# Side-chain changes at the interface of a flavodoxin minibinder

The target is a bacterial flavodoxin, a small electron-transfer protein.

Target sequence: MKTAIVYYSLNGNTEQTANKIAEKIGADLIPVRPVKAYPDTGFAKLFWGGKSVVMGEKPKLQSYTFDADKYDLIIFGSPVWANTIAPPLRTFIVENLSALKGKKFAGITCFTAGGGDKALAKLKGYLGIDSLVAELFLADPKDKPDPANEQKISEFCEKIK

Its partner is a three-helix minibinder of 68 residues.

Starting binder sequence: GLQAILDFAYIFALQEAGSPKARRRAEITFEMAYDLKKEMFGDRDEPPEEELEAFVAEMERRIEERFQ

Backbone model:
């Protein structure tokens, strides 16, 4: 199954996870980056992150290459921001919505205190689908390493094979 | 609006707090943020982005002063 991992990462937790999974299953990595970076520390992080969610922002993205016809499965990877996926992925989905129709989808969330299930529910809504073939929920996997994370990653990879 | 933004940011801060001390700092920080909102904007809830940038900058200055 030809697979892409489309992901956004603020502080590297989602990026590390996406890299591990891509290595295990042979997926292409498609990092999504906003033209204007979000702050990643302090009050500014909380404020501008909160604003982006409250206002439903779809930030402009840096150039990326995504040829949907190459892929059968799209894995979305995101940090959890106020129980939803990060705004750069909303832009990606809007820009590619018609090309994403008919694909299979899976989801990866990285968070500090939960909300991954709600974030993936939002993702399904944006994609207009009822289900993901697999879901992965990791708590700060780069910043707070936990041996159990490797098992969770392995189980996720088995579901998408 | 600005009130909703601060409410979500506060929830964000409390979710990220990993200790009672971190939680107390978040509570103090957001009490300061609600006070500054009243001071700078009164009842206005939709200041333009330039004023929000000034709000964030002033908050960062006050946080540094309050917590060293």
């Amino acid at each position: 199954m030809k697979t892409a991992i489309v992901y956004y990462s603020l502080n590297g937790n989602t990026e590390q996870t996406a890299n591990k999974i891509a290595e295990k299953i042979g997926a292409d990595l498609i990092p999504v980056r906003p033209v204007k970076a979000y702050p990643d520390t302090g009050f500014a992080k909380l404020f501008w992150g909160g604003k982006s969610v409250v206002m439903g922002e779809k930030p402009k993205l840096q150039s990326y290459t995504f040829d949907a016809d190459k892929y059968d499965l799209i894995i979305f990877g995101s940090p959890v921001w106020a129980n939803t996926i990060a705004p750069p992925l909303r832009t990606f989905i809007v820009e590619n919505l018609s090309a994403l129709k008919g694909k299979k989808f899976a989801g990866i969330t990285c968070f500090t205190a939960g909300g991954g299930d709600k974030a993936l529910a939002k993702l399904k809504g944006y994609l207009g689908i009822d289900s993901l073939v697999a879901e992965l929920f990791l708590a700060d996997p780069k910043d707070k390493p936990d041996p159990a994370n490797e098992q969770k990653i392995s189980e996720f990879c088995e579901k998408i094979k | 609006g600005l009130q909703a933004i601060l409410d979500f940011a506060y929830i964000f801060a409390l979710q990220e707090a990993g200790s009672p001390k971190a939680r107390r700092r978040a509570e103090i920080t957001f009490e300061m943020a609600y006070d500054l909102k009243k001071e700078m904007f009164g009842d206005r809830d939709e200041p333009p982005e330039e004023e929000l940038e000034a709000f964030v900058a002033e908050m960062e200055r006050r946080i540094e002063e309050r917590f060293q």

The site centres on a helical stretch of the target that displays the hydrophobic residues F43, L46, F47, W48 and V54 alongside K45 and K51, with W81 and A82 in a neighbouring loop. The binder's first helix runs along target L46, F47 and V54 and reaches this loop. Its second helix meets target F43, and its third covers target F43, A44, F47 and W48.

All structures and binding outcomes described here come from computation rather than experiment. Each design is compared with its parent, the best design up to that point.

## E16Q

The E16Q mutation leaves predicted affinity about the same and is not retained. In the first helix, binder E16 forms a salt bridge with target K45, whereas the neutral glutamine rests against target T112. The charge pair appears dispensable, as solvent-exposed salt bridges often are.

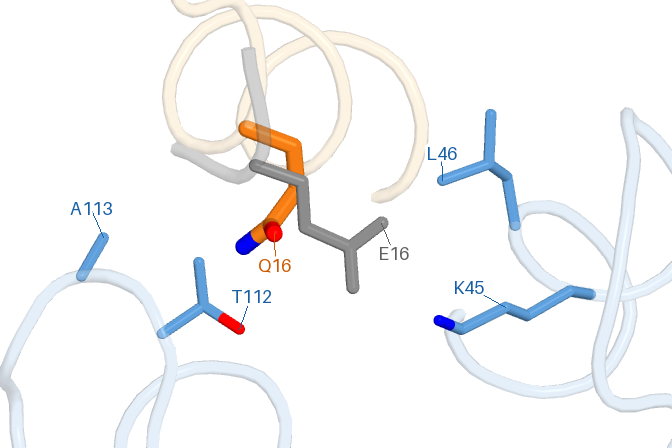
E16Q, with the old side chain in gray, the new one in orange, and target K45, L46, T112 and A113 in blue. The close-ups each come from a single predicted structure, whose polar contacts are dashed; the text counts only contacts that most of the models share.

## A9V

With A9V, the design is predicted to bind better and becomes the parent. Both side chains contact target L46 from the first helix, but valine offers more nonpolar surface, which may improve the fit. Rearrangements elsewhere could also contribute: binder F8 reaches target G50, binder E53 pairs with target K36, and binder E60 hydrogen-bonds to the backbone of target F43. Meanwhile, binder A13 and F30 leave target L46, and the bridge to target K45 opens.

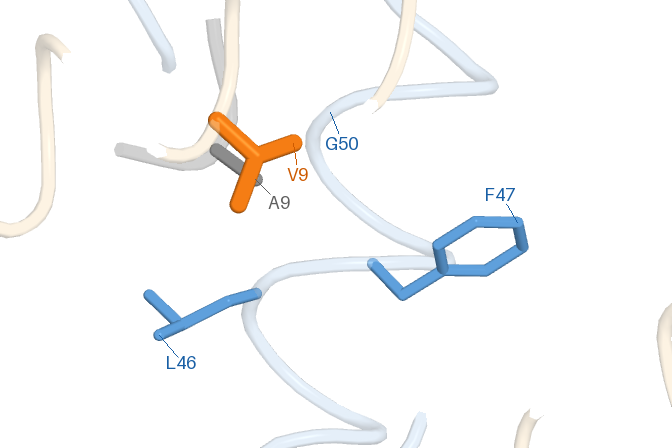
A9V beside target L46, F47 and G50.

## M59F

M59F yields a poorer predicted binder. This third-helix position still touches target F43, but binder T29 and F55 lose that ring, and binder F8 loses target V53. Flexible methionine probably shares the space around F43 more easily than a rigid phenyl group does.

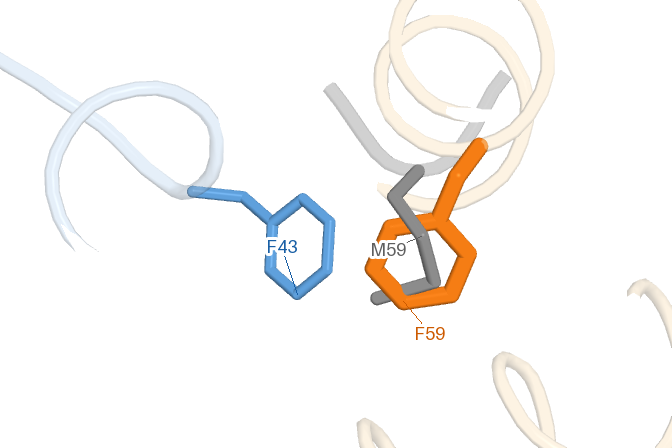
M59F beside target F43.

## L52Y

Predicted affinity is lower with L52Y. In the third helix, tyrosine preserves the leucine's contacts with target F47 and K51 and adds target W48, while binder E49 switches its salt bridge from target K36 to K51. The contacts do not clearly explain the loss, although a larger, more polar side chain may sit less comfortably here.

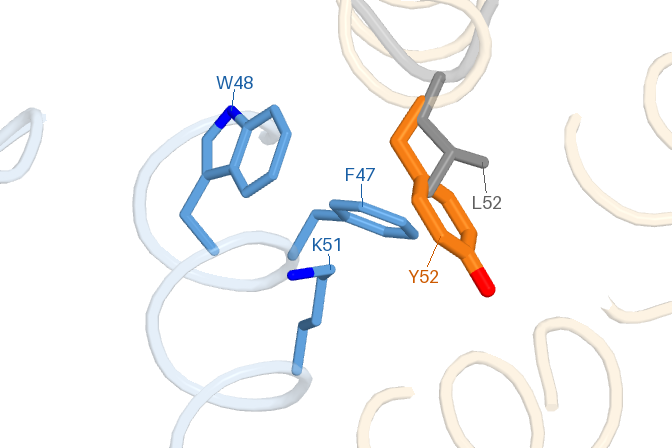
L52Y among target F47, W48 and K51.

## L6W/E60A

The L6W/E60A design is predicted to bind far worse, and it cannot be placed reliably on the target. In the parent, binder L6 lies against target F47, while binder E60 touches target F43 and hydrogen-bonds to the backbone of F43 and A44. Tryptophan may crowd the first site, and alanine cannot make those bonds, but the two effects cannot be separated.

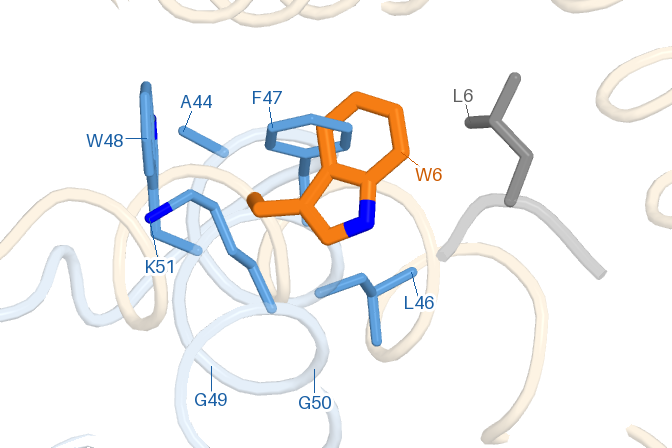
L6W, with the variant laid onto the parent's pose, near target L46, F47, W48 and K51.

## F12H/V56I

Together, F12H and V56I make little difference to predicted binding, so neither is kept. Histidine settles against target A82, which binder F12 only grazes in the parent. Isoleucine meets the same target residues as valine (F43, A44, F47 and W48), suggesting that this third-helix position has room for one more carbon.

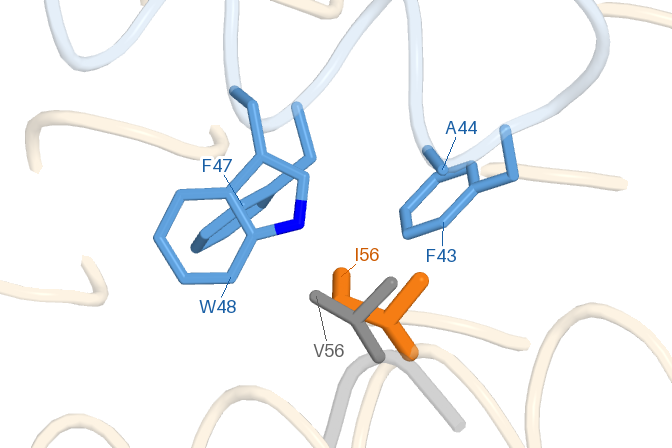
V56I among target F43, A44, F47 and W48.

## L6R/F12K

L6R/F12K gives a much poorer predicted binder. The binder shifts on the target, with R6 lying against target L46 in place of F47 and K12 finding no lasting partner. Binder F8 and F30 also lose target V53 and F43, respectively. Two positive charges probably suit this hydrophobic, lysine-flanked surface badly, though either mutation could dominate.

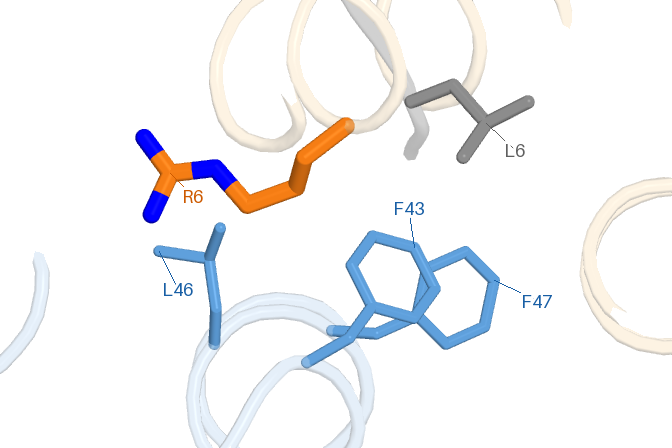
L6R near target F43, L46 and F47.

## V56F

Predicted affinity is far lower with V56F. The ring still contacts target F43, A44, F47 and W48, but binder L52 loses target K51, and binder E53 loses target K36 and W48. New first-helix contacts with target F43 and F47 do not compensate. A likely reading is that phenylalanine overfills the space between the target's aromatic residues and disturbs the third helix.

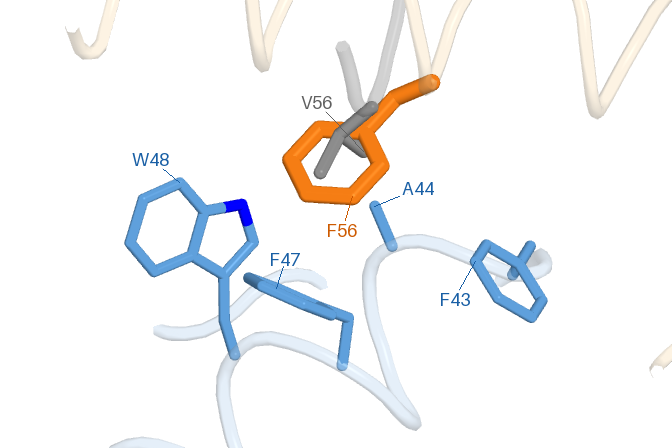
V56F among target F43, A44, F47 and W48.

## E60Q

The E60Q design is predicted to bind about as well as the parent, which stays in place. Glutamine keeps the hydrogen bond to the backbone of target A44 but gives up the contacts with target F43. A neutral group that can hydrogen-bond thus seems sufficient at the start of this target helix.

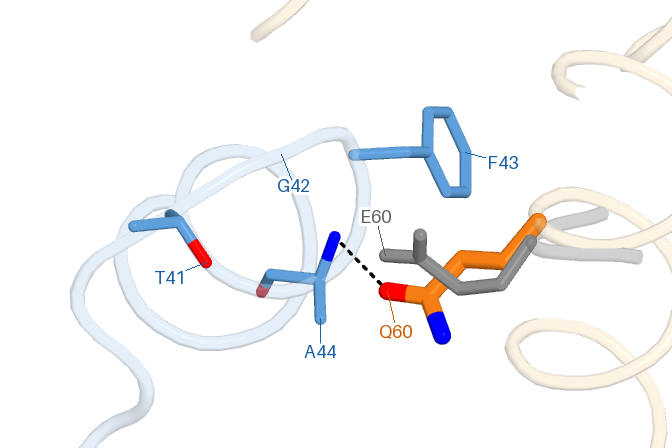
E60Q beside target T41, G42, F43 and A44.

## E53D

E53D has no clear effect on predicted affinity and is not carried forward. The shorter acid loses the salt bridge to target K36 and only brushes target W48, which binder L52 now contacts. Neither interaction of the original third-helix glutamate appears essential.

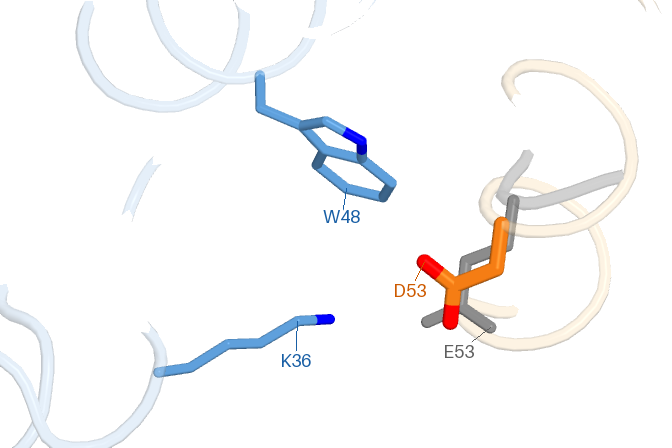
E53D with target K36 and W48.

## L6I

With L6I, predicted binding is essentially unchanged, and leucine stays. Isoleucine branches closer to the backbone and makes only glancing contact with target F47. The position seems to tolerate a looser fit when the side chain remains aliphatic and similar in size.

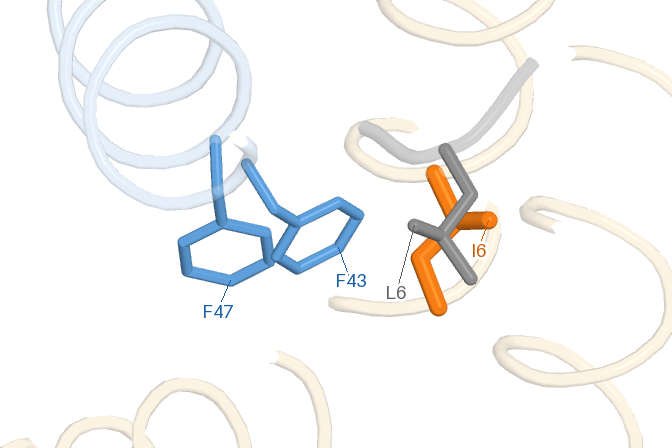
L6I near target F43 and F47.

## L52V

L52V produces a comparable predicted binder and does not replace the parent. Valine keeps target F47 and exchanges target K51 for W48, while F47 gains binder V9 and loses binder F55. Set beside L52Y, this suggests that position 52 accepts a smaller aliphatic group more readily than a bulky aromatic one.

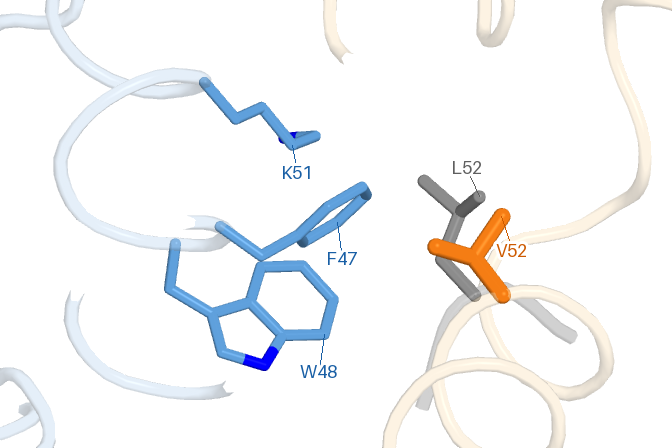
L52V among target F47, W48 and K51.

## E16D/A33L

The E16D/A33L design is predicted to bind worse. Position 16 remains at the fringe, skimming target A113. In the second helix, leucine contacts target F43 as alanine does, but binder T29 and F30 lose that ring, and binder L52 loses target F47. Crowding around F43 is plausible, although a contribution from E16D cannot be excluded.

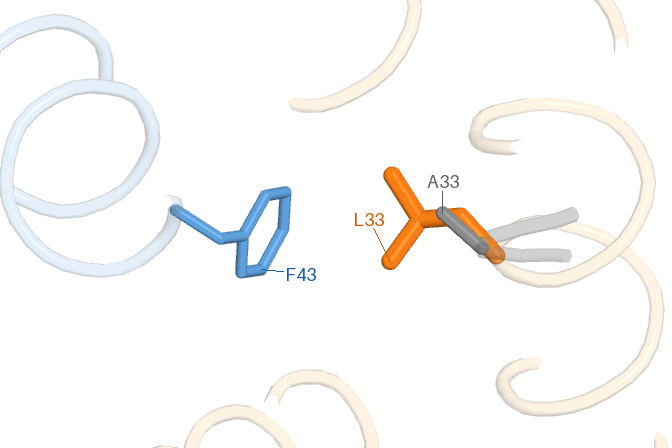
A33L beside target F43.

## F12Y/E53G

Predicted affinity holds roughly level with F12Y/E53G, and neither mutation is adopted. Tyrosine leans on target L46, replacing the phenylalanine's faint contact with target A82. Glycine removes the salt bridge to target K36 and most of the contact with target W48. Position 53 again looks permissive, unless the two mutations offset each other.

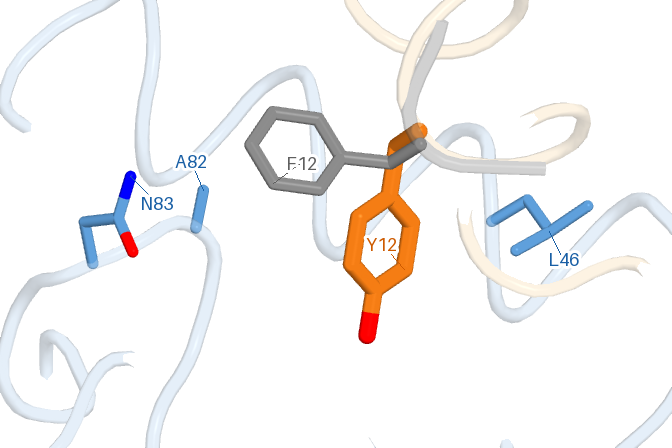
F12Y near target L46, A82 and N83.

## E60Y

E60Y makes the design a poorer predicted binder. Tyrosine rests on target A44 but forms neither of the glutamate's hydrogen bonds to the target backbone. Since glutamine retains the bond to A44 and is tolerated, nonpolar contact appears an inadequate substitute for hydrogen bonding here.

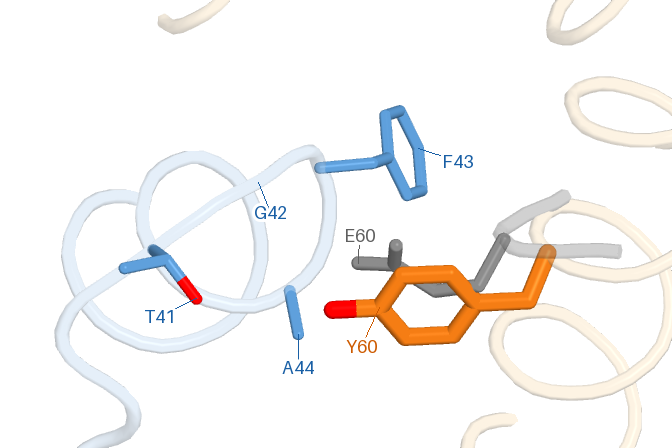
E60Y beside target T41, G42, F43 and A44.

## F30Q/E60I

With F30Q/E60I, predicted affinity is much lower, and no dependable binding arrangement emerges. Both original residues contact target F43 in the parent. Glutamine replaces a hydrophobic ring in the second helix, and the isoleucine side chain cannot hydrogen-bond to the target backbone. Either loss, or both, could be responsible.

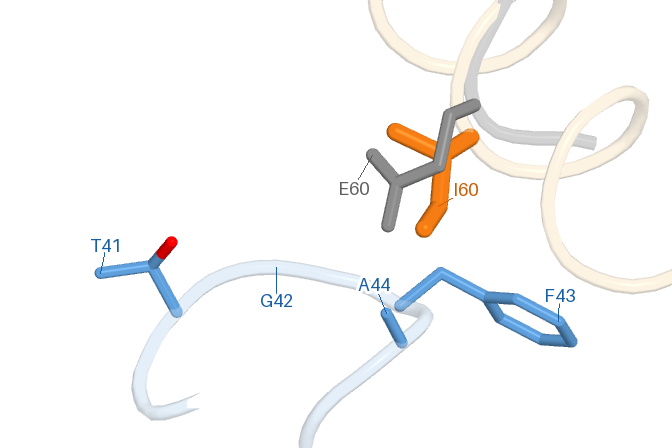
E60I, with the variant laid onto the parent's pose, beside target T41, G42, F43 and A44.

## M59R

The M59R design is predicted to bind worse. Arginine still reaches target F43, but binder I63 no longer does. As with M59F, a larger residue keeps its own contact at a neighbour's expense, suggesting that slender, uncharged methionine better fits this cluster.

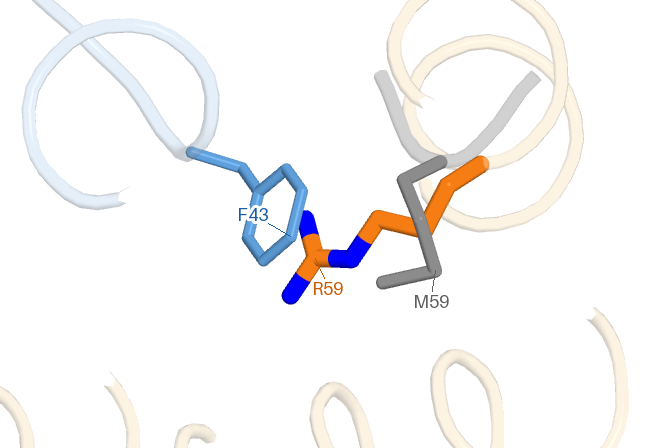
M59R beside target F43.

## F12W

F12W gives a better predicted binder and joins A9V in the new parent. Where phenylalanine only grazes target A82, tryptophan contacts target L46, G50, W81 and A82. The larger indole appears to span the gap between the target's helix and loop, whereas histidine and tyrosine each engage only one side.

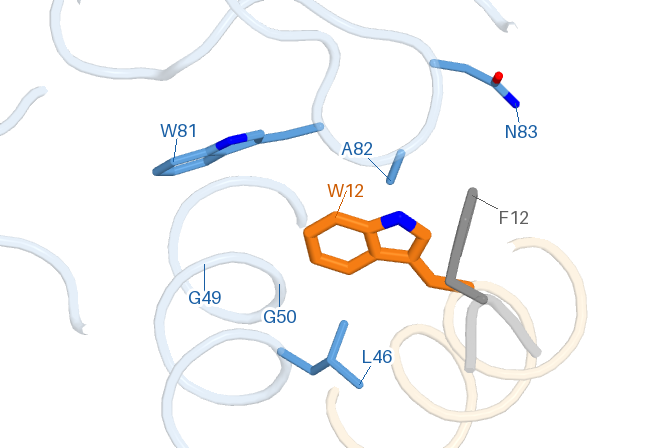
F12W among target L46, G49, G50, W81, A82 and N83.

## V9A/P48S

Predicted affinity is higher with V9A/P48S, and both mutations are kept. The restored alanine touches target L46 but gives up the valine's contacts with target F47 and G50. Binder W12 trades target G50 for K45, binder E16 regains its bridge to K45, and binder I5 reaches target V54, while the bridges to target K36 disappear.

Binder position 48 lies in a loop and has no persistent target contact as proline or serine. Alanine may give the nearby tryptophan room to settle, or serine may relax the loop, but neither mutation is tested alone in this parent.

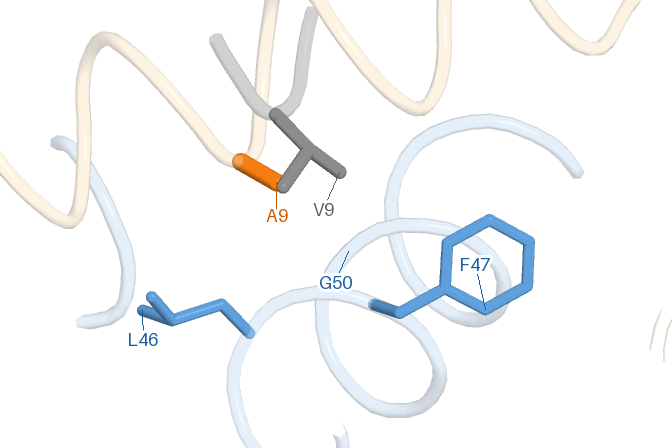
V9A beside target L46, F47 and G50.

## The resulting design: F12W/P48S

The best design overall differs from the start only by F12W/P48S, since position 9 has returned to alanine. It is predicted to bind far better than the starting binder, and its interface is modelled with confidence.

Final binder sequence: GLQAILDFAYIWALQEAGSPKARRRAEITFEMAYDLKKEMFGDRDEPSEEELEAFVAEMERRIEERFQ

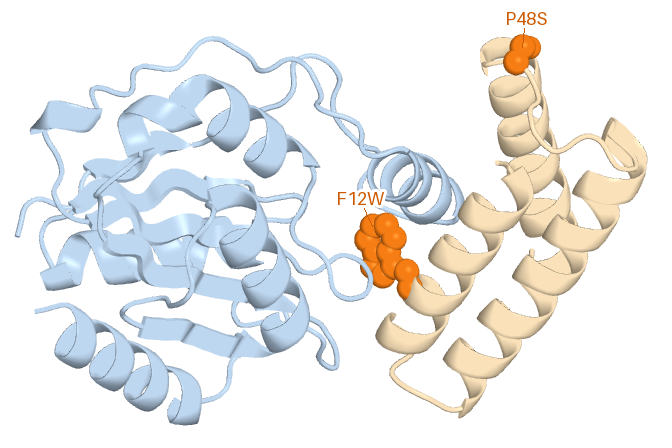
The whole final complex, with the target in pale blue, the binder in pale orange, and the F12W and P48S side chains as orange spheres.

## What the target asks of a binder

The predictions favor a closely fitted hydrophobic surface around target F43 and F47. Binder F30, A33, F55, V56, M59 and I63 surround the former, and binder L2, I5, L6, L52, F55 and V56 cover the latter. Moderate size suits the positions tested: leucine or isoleucine at 6, leucine or valine at 52, valine or probably isoleucine at 56, and methionine at 59.

Added bulk is favored at binder position 12, where tryptophan links target L46 to W81 and A82, alongside binder F8. Position 9 calls for a small nonpolar residue, with valine preferred beside F12 and alanine present in the best design, with W12 and S48. Position 60 favors glutamate or glutamine, apparently for hydrogen bonding to the target backbone, although that bond is not among the final contacts. The salt bridges from binder positions 16 and 53 can each be lost at little predicted cost.

The predictions disfavor the aromatic replacements tried at binder positions 52, 59, 60 and especially 56, as well as arginine at 59. Paired mutations also warn, less conclusively, against tryptophan or arginine at 6, lysine at 12, glutamine at 30, leucine at 33, and alanine or isoleucine at 60. Overall, they favor extending the interface toward the target's W81 loop while leaving the packing around F43 and F47 uncrowded.